The target is ribosomal silencing factor RsfS from a Deltaproteobacteria bacterium. Its site is mostly helical, with nonpolar leucines and alanines bordered by charged side chains and a few loop residues.

Target sequence: MRSKMADKSGAARGGAVKGRLTARKKALLAVAAGKADKAGEPVAFKVGELVDYTEYFVVMHGESTVQVQAMVEDLLKIIARAGGRVLGVEGRTENRWVVIDWGDVIIHIFLRELREFYELEKLWADAPRLKIPHSG

The binder is a nanobody, starting from this sequence: DVQLVESGGGLVQPGGSLRLSCAASGDISSIFGMGWYRQAPGKQRELVATIYMLGIINYADSVKGRFTISRDNAKNTVYLQMNSLRPEDTAVYYCNAIDLRRSGRMTDYWGQGTLVTVSS

Computed backbone of the complex, before any changes:
Amino acid sequence: MRSKMADKSGAARGGAVKGRLTARKKALLAVAAGKADKAGEPVAFKVGELVDYTEYFVVMHGESTVQVQAMVEDLLKIIARAGGRVLGVEGRTENRWVVIDWGDVIIHIFLRELREFYELEKLWADAPRLKIPHSG
Amino acid sequence: DVQLVESGGGLVQPGGSLRLSCAASGDISSIFGMGWYRQAPGKQRELVATIYMLGIINYADSVKGRFTISRDNAKNTVYLQMNSLRPEDTAVYYCNAIDLRRSGRMTDYWGQGTLVTVSS
Repeated sequence: MRSKMADKSGAARGGAVKGRLTARKKALLAVAAGKADKAGEPVAFKVGELVDYTEYFVVMHGESTVQVQAMVEDLLKIIARAGGRVLGVEGRTENRWVVIDWGDVIIHIFLRELREFYELEKLWADAPRLKIPHSG
Repeated sequence: DVQLVESGGGLVQPGGSLRLSCAASGDISSIFGMGWYRQAPGKQRELVATIYMLGIINYADSVKGRFTISRDNAKNTVYLQMNSLRPEDTAVYYCNAIDLRRSGRMTDYWGQGTLVTVSS
């Protein structure tokens, strides 16, 4: 969300923004949610210096459309609990390649074979990866 | 199942402090996050603070800067340090645990609640 300087929603958004997670924390929360659902190879690319429409890309995969569906459902609930609102979700009807637009974080959840086929990550091979803390 | 036991509520004057505790026991290996919600009379239960896996913490705007959530993994206990308390913080505070034991079927566990009254 981008607000105009004199906009009342900017003031309300500004007050709400004080409680908001940073883009880095949002990316880590998406990774954590995926890990809890046994996501394959979750990674986060820091792209804010490379593009101007987002700060992080998160990429991960499931082994089946059922697992992808569960990963998407859990992540959307976790985003809502965190007080966030997604700007869009695409691919949810088939759960083969789902994109969740959380504004300054964009999350790609693939079936494994589609992740390998499209190789979307090659576009960001030179982007720094976010260091993912050990949770144990 | 997961059992949550809260403690630390009470009566306090505006500007005062309280520390809430929530001890978790049982099958806690699949807990994704733990935290606190509150419910004031006649209002809906609302988020106060949650600490998630990987140490990610989220606060409600109304308590940010005044409340601090922390976790003691050795004791499986989550704490809420509440400073600069206001009458508007008066509520029953519930401990919550988010369980992802079954992917796609996120489950909540709740404690019984502990009353916090802030009164001048």

Numbering is sequential along each chain and follows no antibody scheme. All structures and outcomes here come from a predictive model, and none has been tested experimentally. Each round makes substitutions in the incumbent, the best binder so far, and is compared with it.

## Round 1

Problem: How does Y52E + I98M + G104W, spanning CDR2 and CDR3, compare with the starting design?

Solution: It ranks far worse. Originally, binder Y52 rests on target L29, I98 lies against target R81, and the G104 backbone hydrogen-bonds to target D74. The variant has no reliable pose, so its contacts are unknown. Charge beside a leucine and bulk replacing glycine are both plausible liabilities.

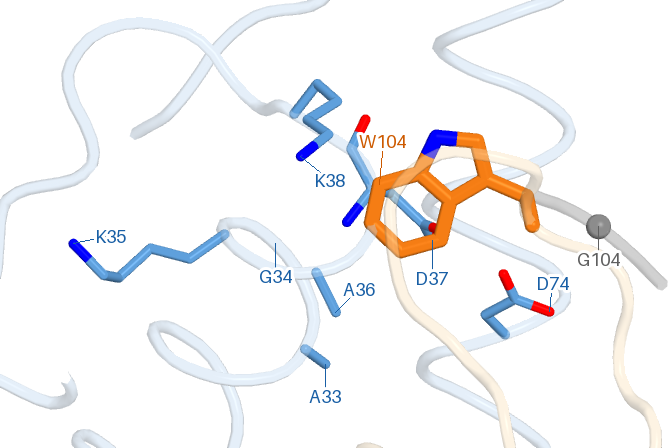
G104W laid onto the earlier pose near target A36, D37 and D74, with the old side chain gray, the new one orange and target residues blue. In every panel, a dashed line is a polar contact in that particular model; the discussion ignores those that don't recur across predictions.

## Round 2

Problem: What does I57T + M106V, in CDR2 and CDR3 respectively, do?

Solution: The pair is predicted to diminish binding sharply, and no dependable pose emerges. Binder I57 only grazes target L21, whereas M106 lies across target K77, I78 and R81. A short, branched valine may be unable to span that surface.

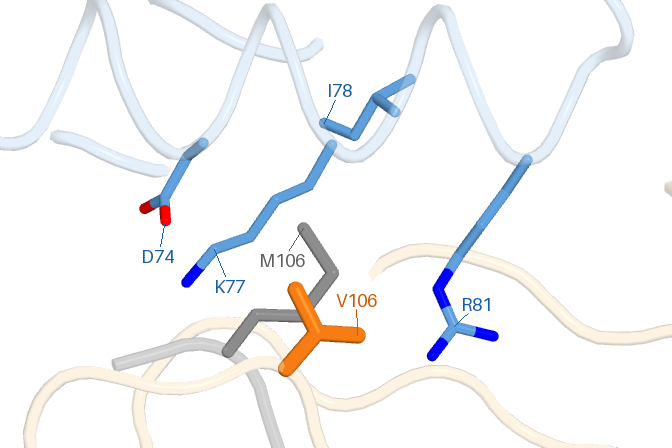
M106V with target K77, I78 and R81.

## Round 3

Problem: How does Y59Q + G104S fare?

Solution: It ranks worse. Binder position 59 remains peripheral, while the backbone hydrogen bond from 104 moves from target D74 to K77. Binder N58 gains a bond to the target R20 backbone, but S103 loses its bond to target D37. Serine may nudge CDR3 out of place.

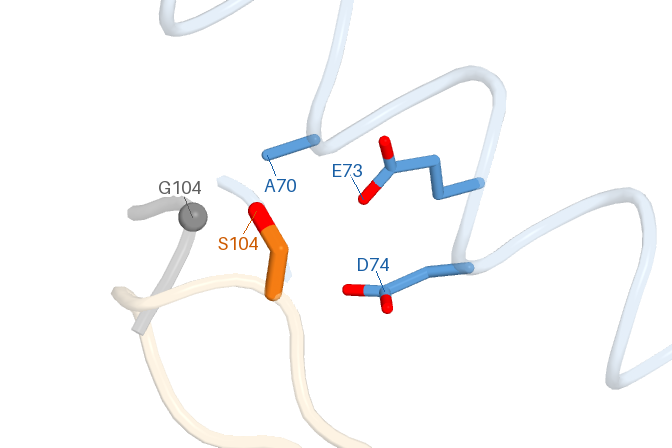
G104S beside target A70, E73 and D74.

## Round 4

Problem: What follows from F32M + N58G, in CDR1 and CDR2?

Solution: The calculation strongly disfavors it and cannot place the binder with confidence. Binder F32 normally covers a nonpolar patch of target L29, A32, A33, A36 and I78, which flexible methionine may fill less well. Glycine also removes the side chain that meets target L21 and hydrogen-bonds to the A82 backbone.

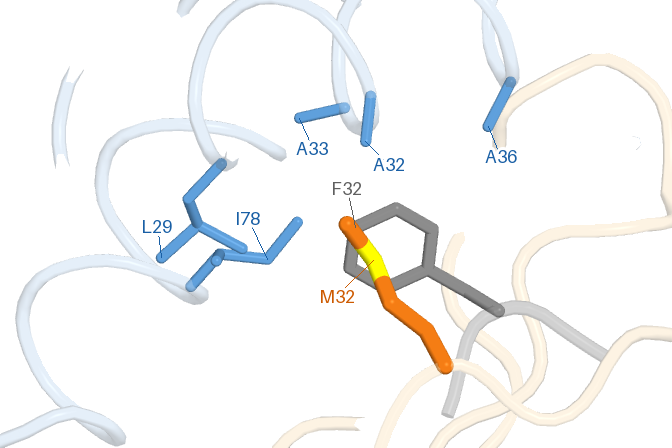
F32M among target L29, A32, A33, A36 and I78.

## Round 5

Problem: Does M53N + I57T, both in CDR2, help or hurt?

Solution: It is expected to help, and becomes the incumbent. Binder T57 hydrogen-bonds to target K25 through both its backbone and its side chain, whose hydroxyl isoleucine lacks. Position 53 makes only glancing contact before and after. Threonine is thus the likelier contributor, which also points to M106V as the trouble in round 2.

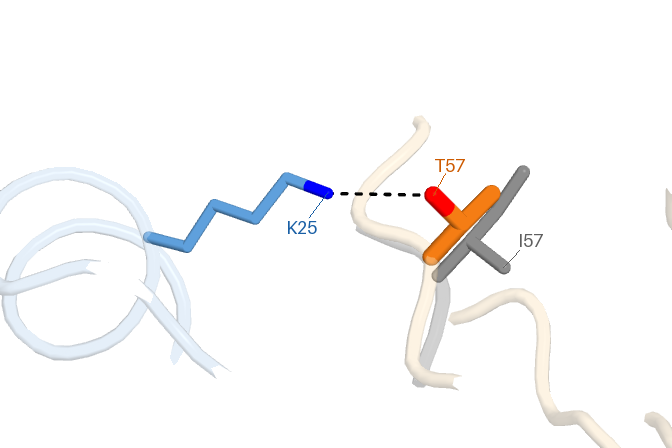
I57T next to target K25.

## Round 6

Problem: What happens with F32D + L54F + L100F, one substitution in each CDR?

Solution: The set is expected to hurt badly, and its pose is uncertain. Aspartate puts charge where binder F32 covers the nonpolar patch, probably at a high cost in lost hydration. The new rings may also crowd the target, since binder L54 already meets A32 and S135, and L100 meets A36 and D74.

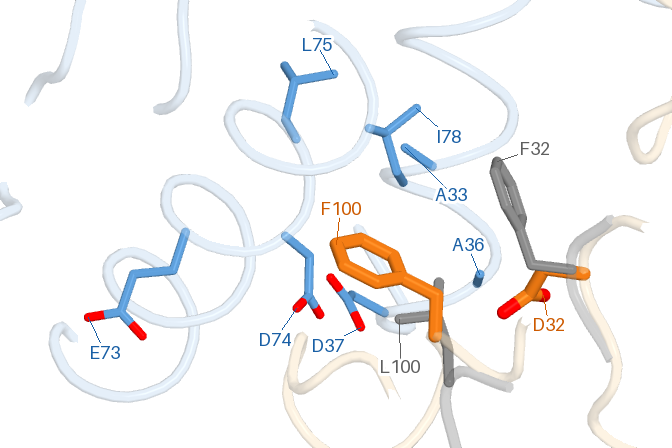
L100F and F32D laid onto the earlier pose near target A33, A36, D74 and I78.

## Round 7

Problem: How does Y52W + S103Y, which adds aromatic bulk to two loops, rank?

Solution: It ranks far worse, with no trustworthy pose. Tryptophan may not fit where binder Y52 meets target L29. Tyrosine keeps a hydroxyl at 103, but holds it much farther out than the serine that hydrogen-bonds to target D37.

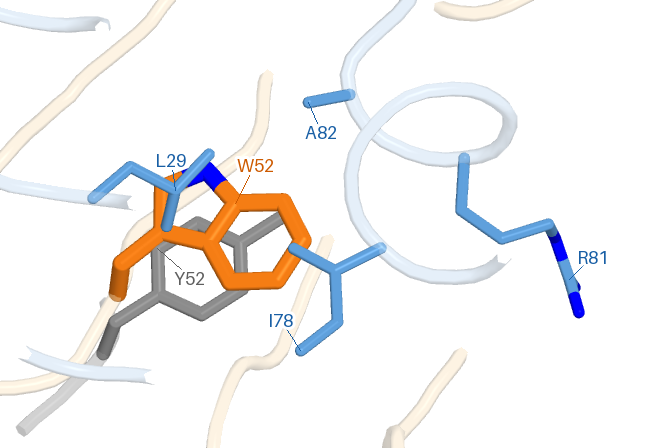
Y52W near target L29, I78, R81 and A82.

## Round 8

Problem: What if the pairing is L54T + S103Y?

Solution: Binding is again predicted to diminish greatly, and the pose is unresolved. Threonine offers less nonpolar surface to target A32 than binder L54 does. Sharing S103Y with round 7 casts suspicion on a ring beside target D37, without isolating it.

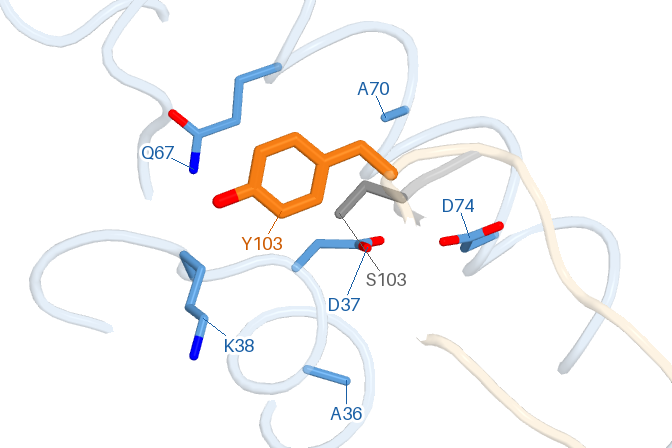
S103Y near target A36, D37 and K38.

## Round 9

Problem: What is the effect of Y52E + T57S + G104L?

Solution: This combination is heavily disfavored by the calculation, which finds no convincing pose. Serine could in principle keep the bonds from binder T57 to target K25. Likelier problems are the charge replacing a ring on target L29 and the added bulk where the binder backbone approaches target D74.

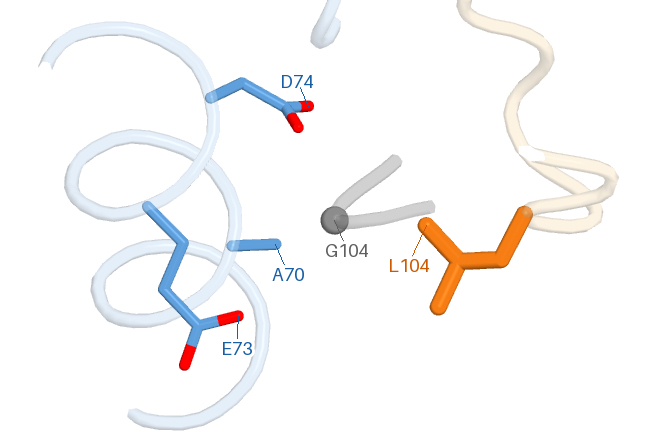
G104L laid onto the earlier pose beside target A70, E73 and D74.

## Round 10

Problem: How does L54F + I56A, one larger and one smaller side chain in CDR2, turn out?

Solution: It ranks far worse and cannot be placed reliably. Binder I56 sits against target K25, L28 and L29, and alanine probably leaves a gap there. Phenylalanine may also be too large for the place of L54 against target A32.

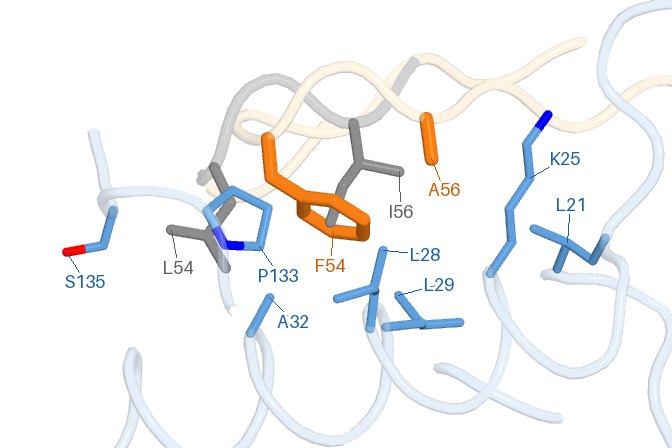
L54F and I56A near target K25, L28, L29 and A32.

## Round 11

Problem: What comes of Y52Q + G104L + D108L?

Solution: A large loss of binding is predicted, with no settled pose. Leucine cannot form the salt bridge that binder D108 makes with target R81. The ring on target L29 and the glycine by target D74 disappear too, so the blame cannot be divided.

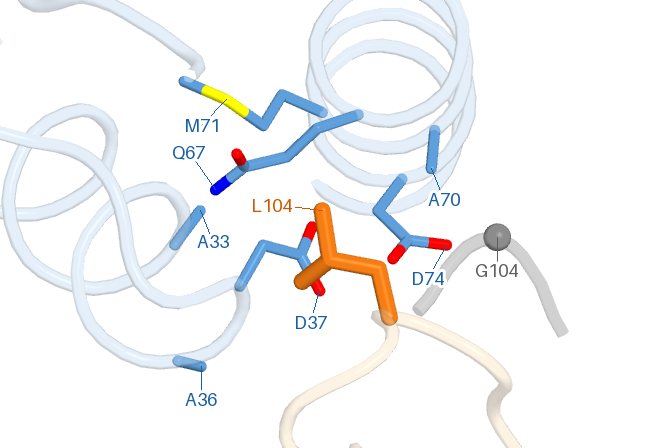
G104L laid onto the earlier pose near target A70, M71 and D74.

## Round 12

Problem: Is Y59W + S103R an advance on the incumbent?

Solution: No, it is expected to hurt considerably. Binder R103 touches target D37 and K38 but forms no salt bridge, and the serine's hydrogen bond is gone. W59 remains marginal. Binder T57 loses its side-chain bond to target K25, though the G104 backbone gains a bond to target K77. Repulsion from K38 may offset any attraction of arginine to D37.

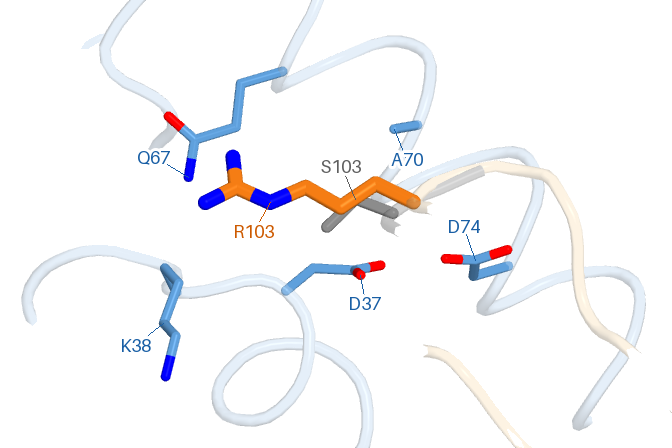
S103R beside target D37 and K38.

## Round 13

Problem: Where does F32L + I56V + S103H rank?

Solution: It ranks far worse, and the model yields no credible pose. Leucine is nonpolar but may cover the patch around target A32 less fully than binder F32. Valine trims the side chain facing target L28 and L29, while histidine brings a ring to target D37. Any of these could contribute.

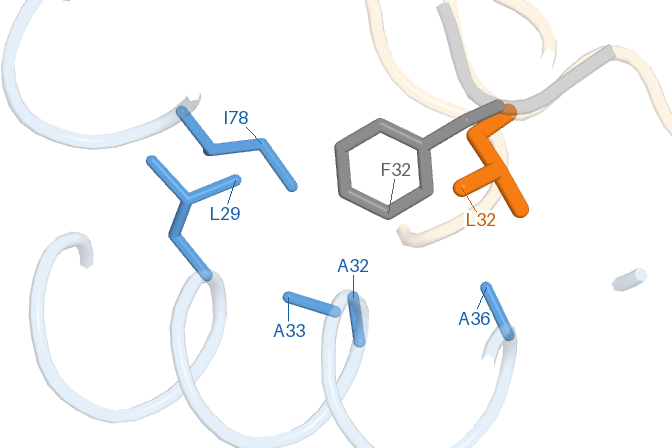
F32L laid onto the earlier pose among target L29, A32, A33, A36 and I78.

## Round 14

Problem: What does L100Y + S103A + G104F, all in CDR3, do?

Solution: The calculation disfavors it by a wide margin, leaving the pose in doubt. Alanine removes the hydroxyl that bonds to target D37. Rings at binder 100 and 104 may overcrowd the loop where it lies against target A36 and D74.

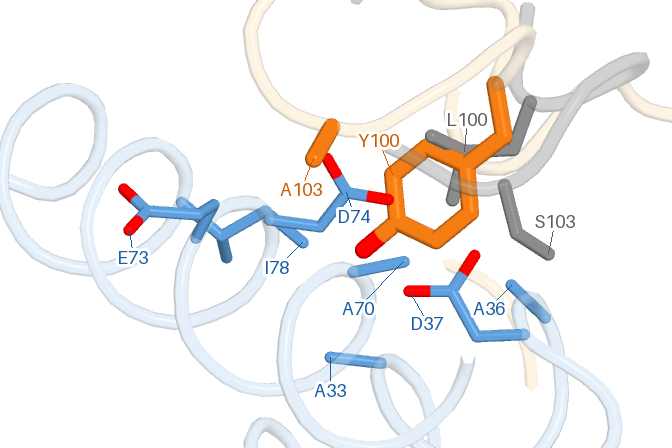
L100Y and S103A near target A36, D37, D74 and I78.

## Round 15

Problem: How does G55D + N58D, adding two acids to CDR2, fare?

Solution: It is predicted to boost binding greatly, and becomes the incumbent. Binder D58 gives up the hydrogen bond to the target A82 backbone, but forms a salt bridge with target R20 and stays against L21. Binder S103 loses some packing on target D37. The new charge pair is the likeliest explanation, although D55, with no lasting target contact, could contribute indirectly.

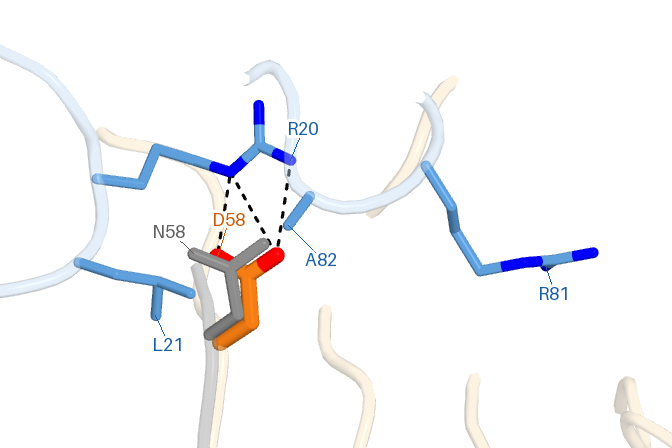
N58D with target R20, L21, R81 and A82.

## Round 16

Problem: What results from I56V + L100M + S103Q?

Solution: The trio ranks better and is the new incumbent. Binder V56 keeps its contacts with target K25, L28 and L29. Flexible M100 reaches target A36 and I78 as well as D74, and Q103 lies against target D37 while hydrogen-bonding to its backbone. Binder L54 also picks up target V31. Fuller packing may explain the gain, which belongs to the set. Valine's presence here shifts suspicion in round 13 toward F32L and S103H.

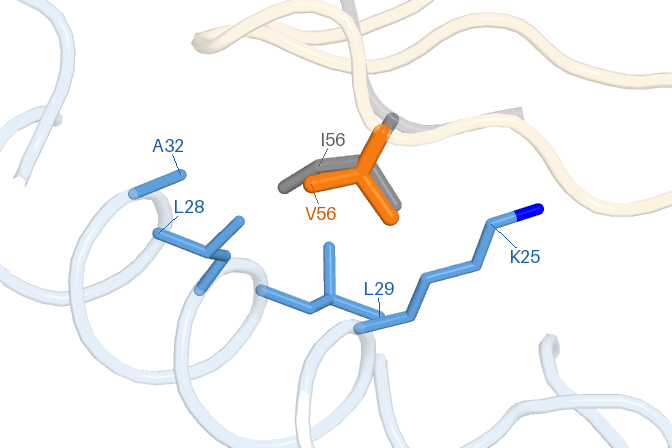
I56V against target K25, L28, L29 and A32.

## Round 17

Problem: Does L54M + V56A + G104Y help or hurt?

Solution: It is expected to hurt severely, with no firm pose. Methionine changes the shape that binder L54 presents to target V31, A32 and P133, and alanine shortens the side chain on target L28 and L29. Tyrosine may disturb the backbone bonds from G104 to target D74 and K77.

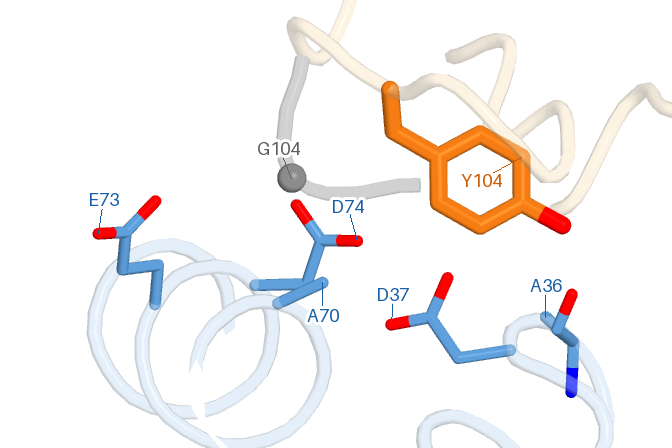
G104Y laid onto the earlier pose near target A70, E73 and D74.

## Round 18

Problem: How does L54D + D58N + Q103S, which restores two starting residues, compare?

Solution: It is disfavored by the calculation. Binder D54 gains a salt bridge with target K35 and keeps P133, but leaves V31 and A32. N58 trades the bridge with target R20 for the old bond to the A82 backbone, and S103 hydrogen-bonds to target D37. The new bridge apparently does not repay the combined losses.

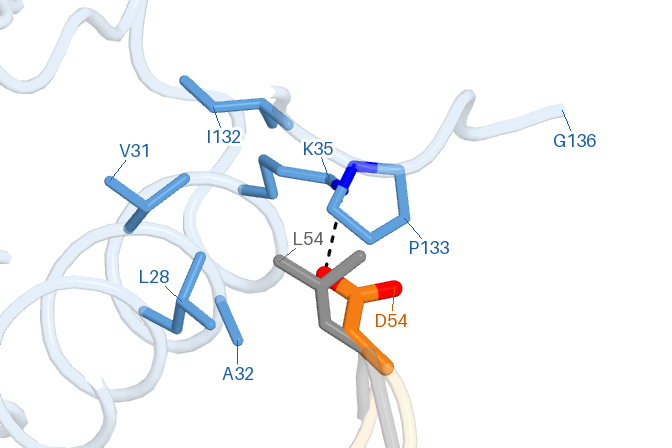
L54D near target V31, A32, K35 and P133.

## The resulting design

The best design overall comes from round 16 and carries M53N + G55D + I56V + I57T + N58D + L100M + S103Q. It ranks far better than the start, and its interface is predicted with confidence.

Final sequence: DVQLVESGGGLVQPGGSLRLSCAASGDISSIFGMGWYRQAPGKQRELVATIYNLDVTDYADSVKGRFTISRDNAKNTVYLQMNSLRPEDTAVYYCNAIDMRRQGRMTDYWGQGTLVTVSS

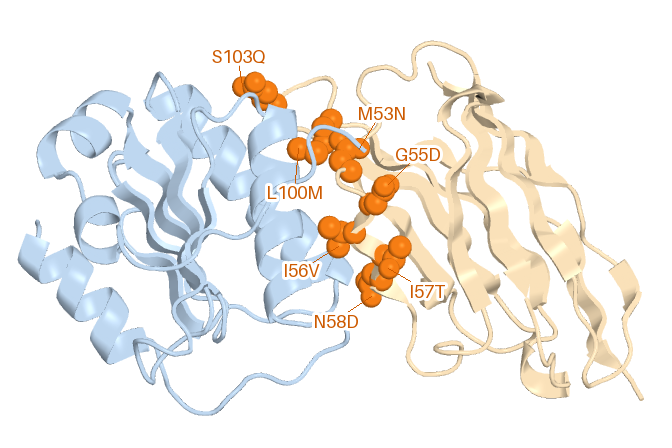
The whole final complex, with the target pale blue, the binder pale orange and side chains that differ from the start as orange spheres.

The predictions favor a closely fitted nonpolar center. Binder F32 covers the patch from target L29 to A36 together with I78, and Y52 rests on L29. Leucine at 54 and valine or isoleucine at 56 pack along the same target helix, while methionines at 100 and 106 meet target I78.

Around that center, they favor matched polar partners: binder T57 for target K25, D58 for R20, Q103 for D37, and D108 for R81, which binder N96 and I98 also contact. Glycine suits binder 104, whose backbone bonds to target D74 and K77.

Every variant that replaces binder F32, Y52, L54 or G104 ranks worse, as do those with alanine at 56, valine at 106, or a ring at 100 or 103. Since substitutions always come in groups, these preferences are inferences, but the predictions argue against adding charge to the nonpolar center, hollowing it out, or crowding CDR3 with rings.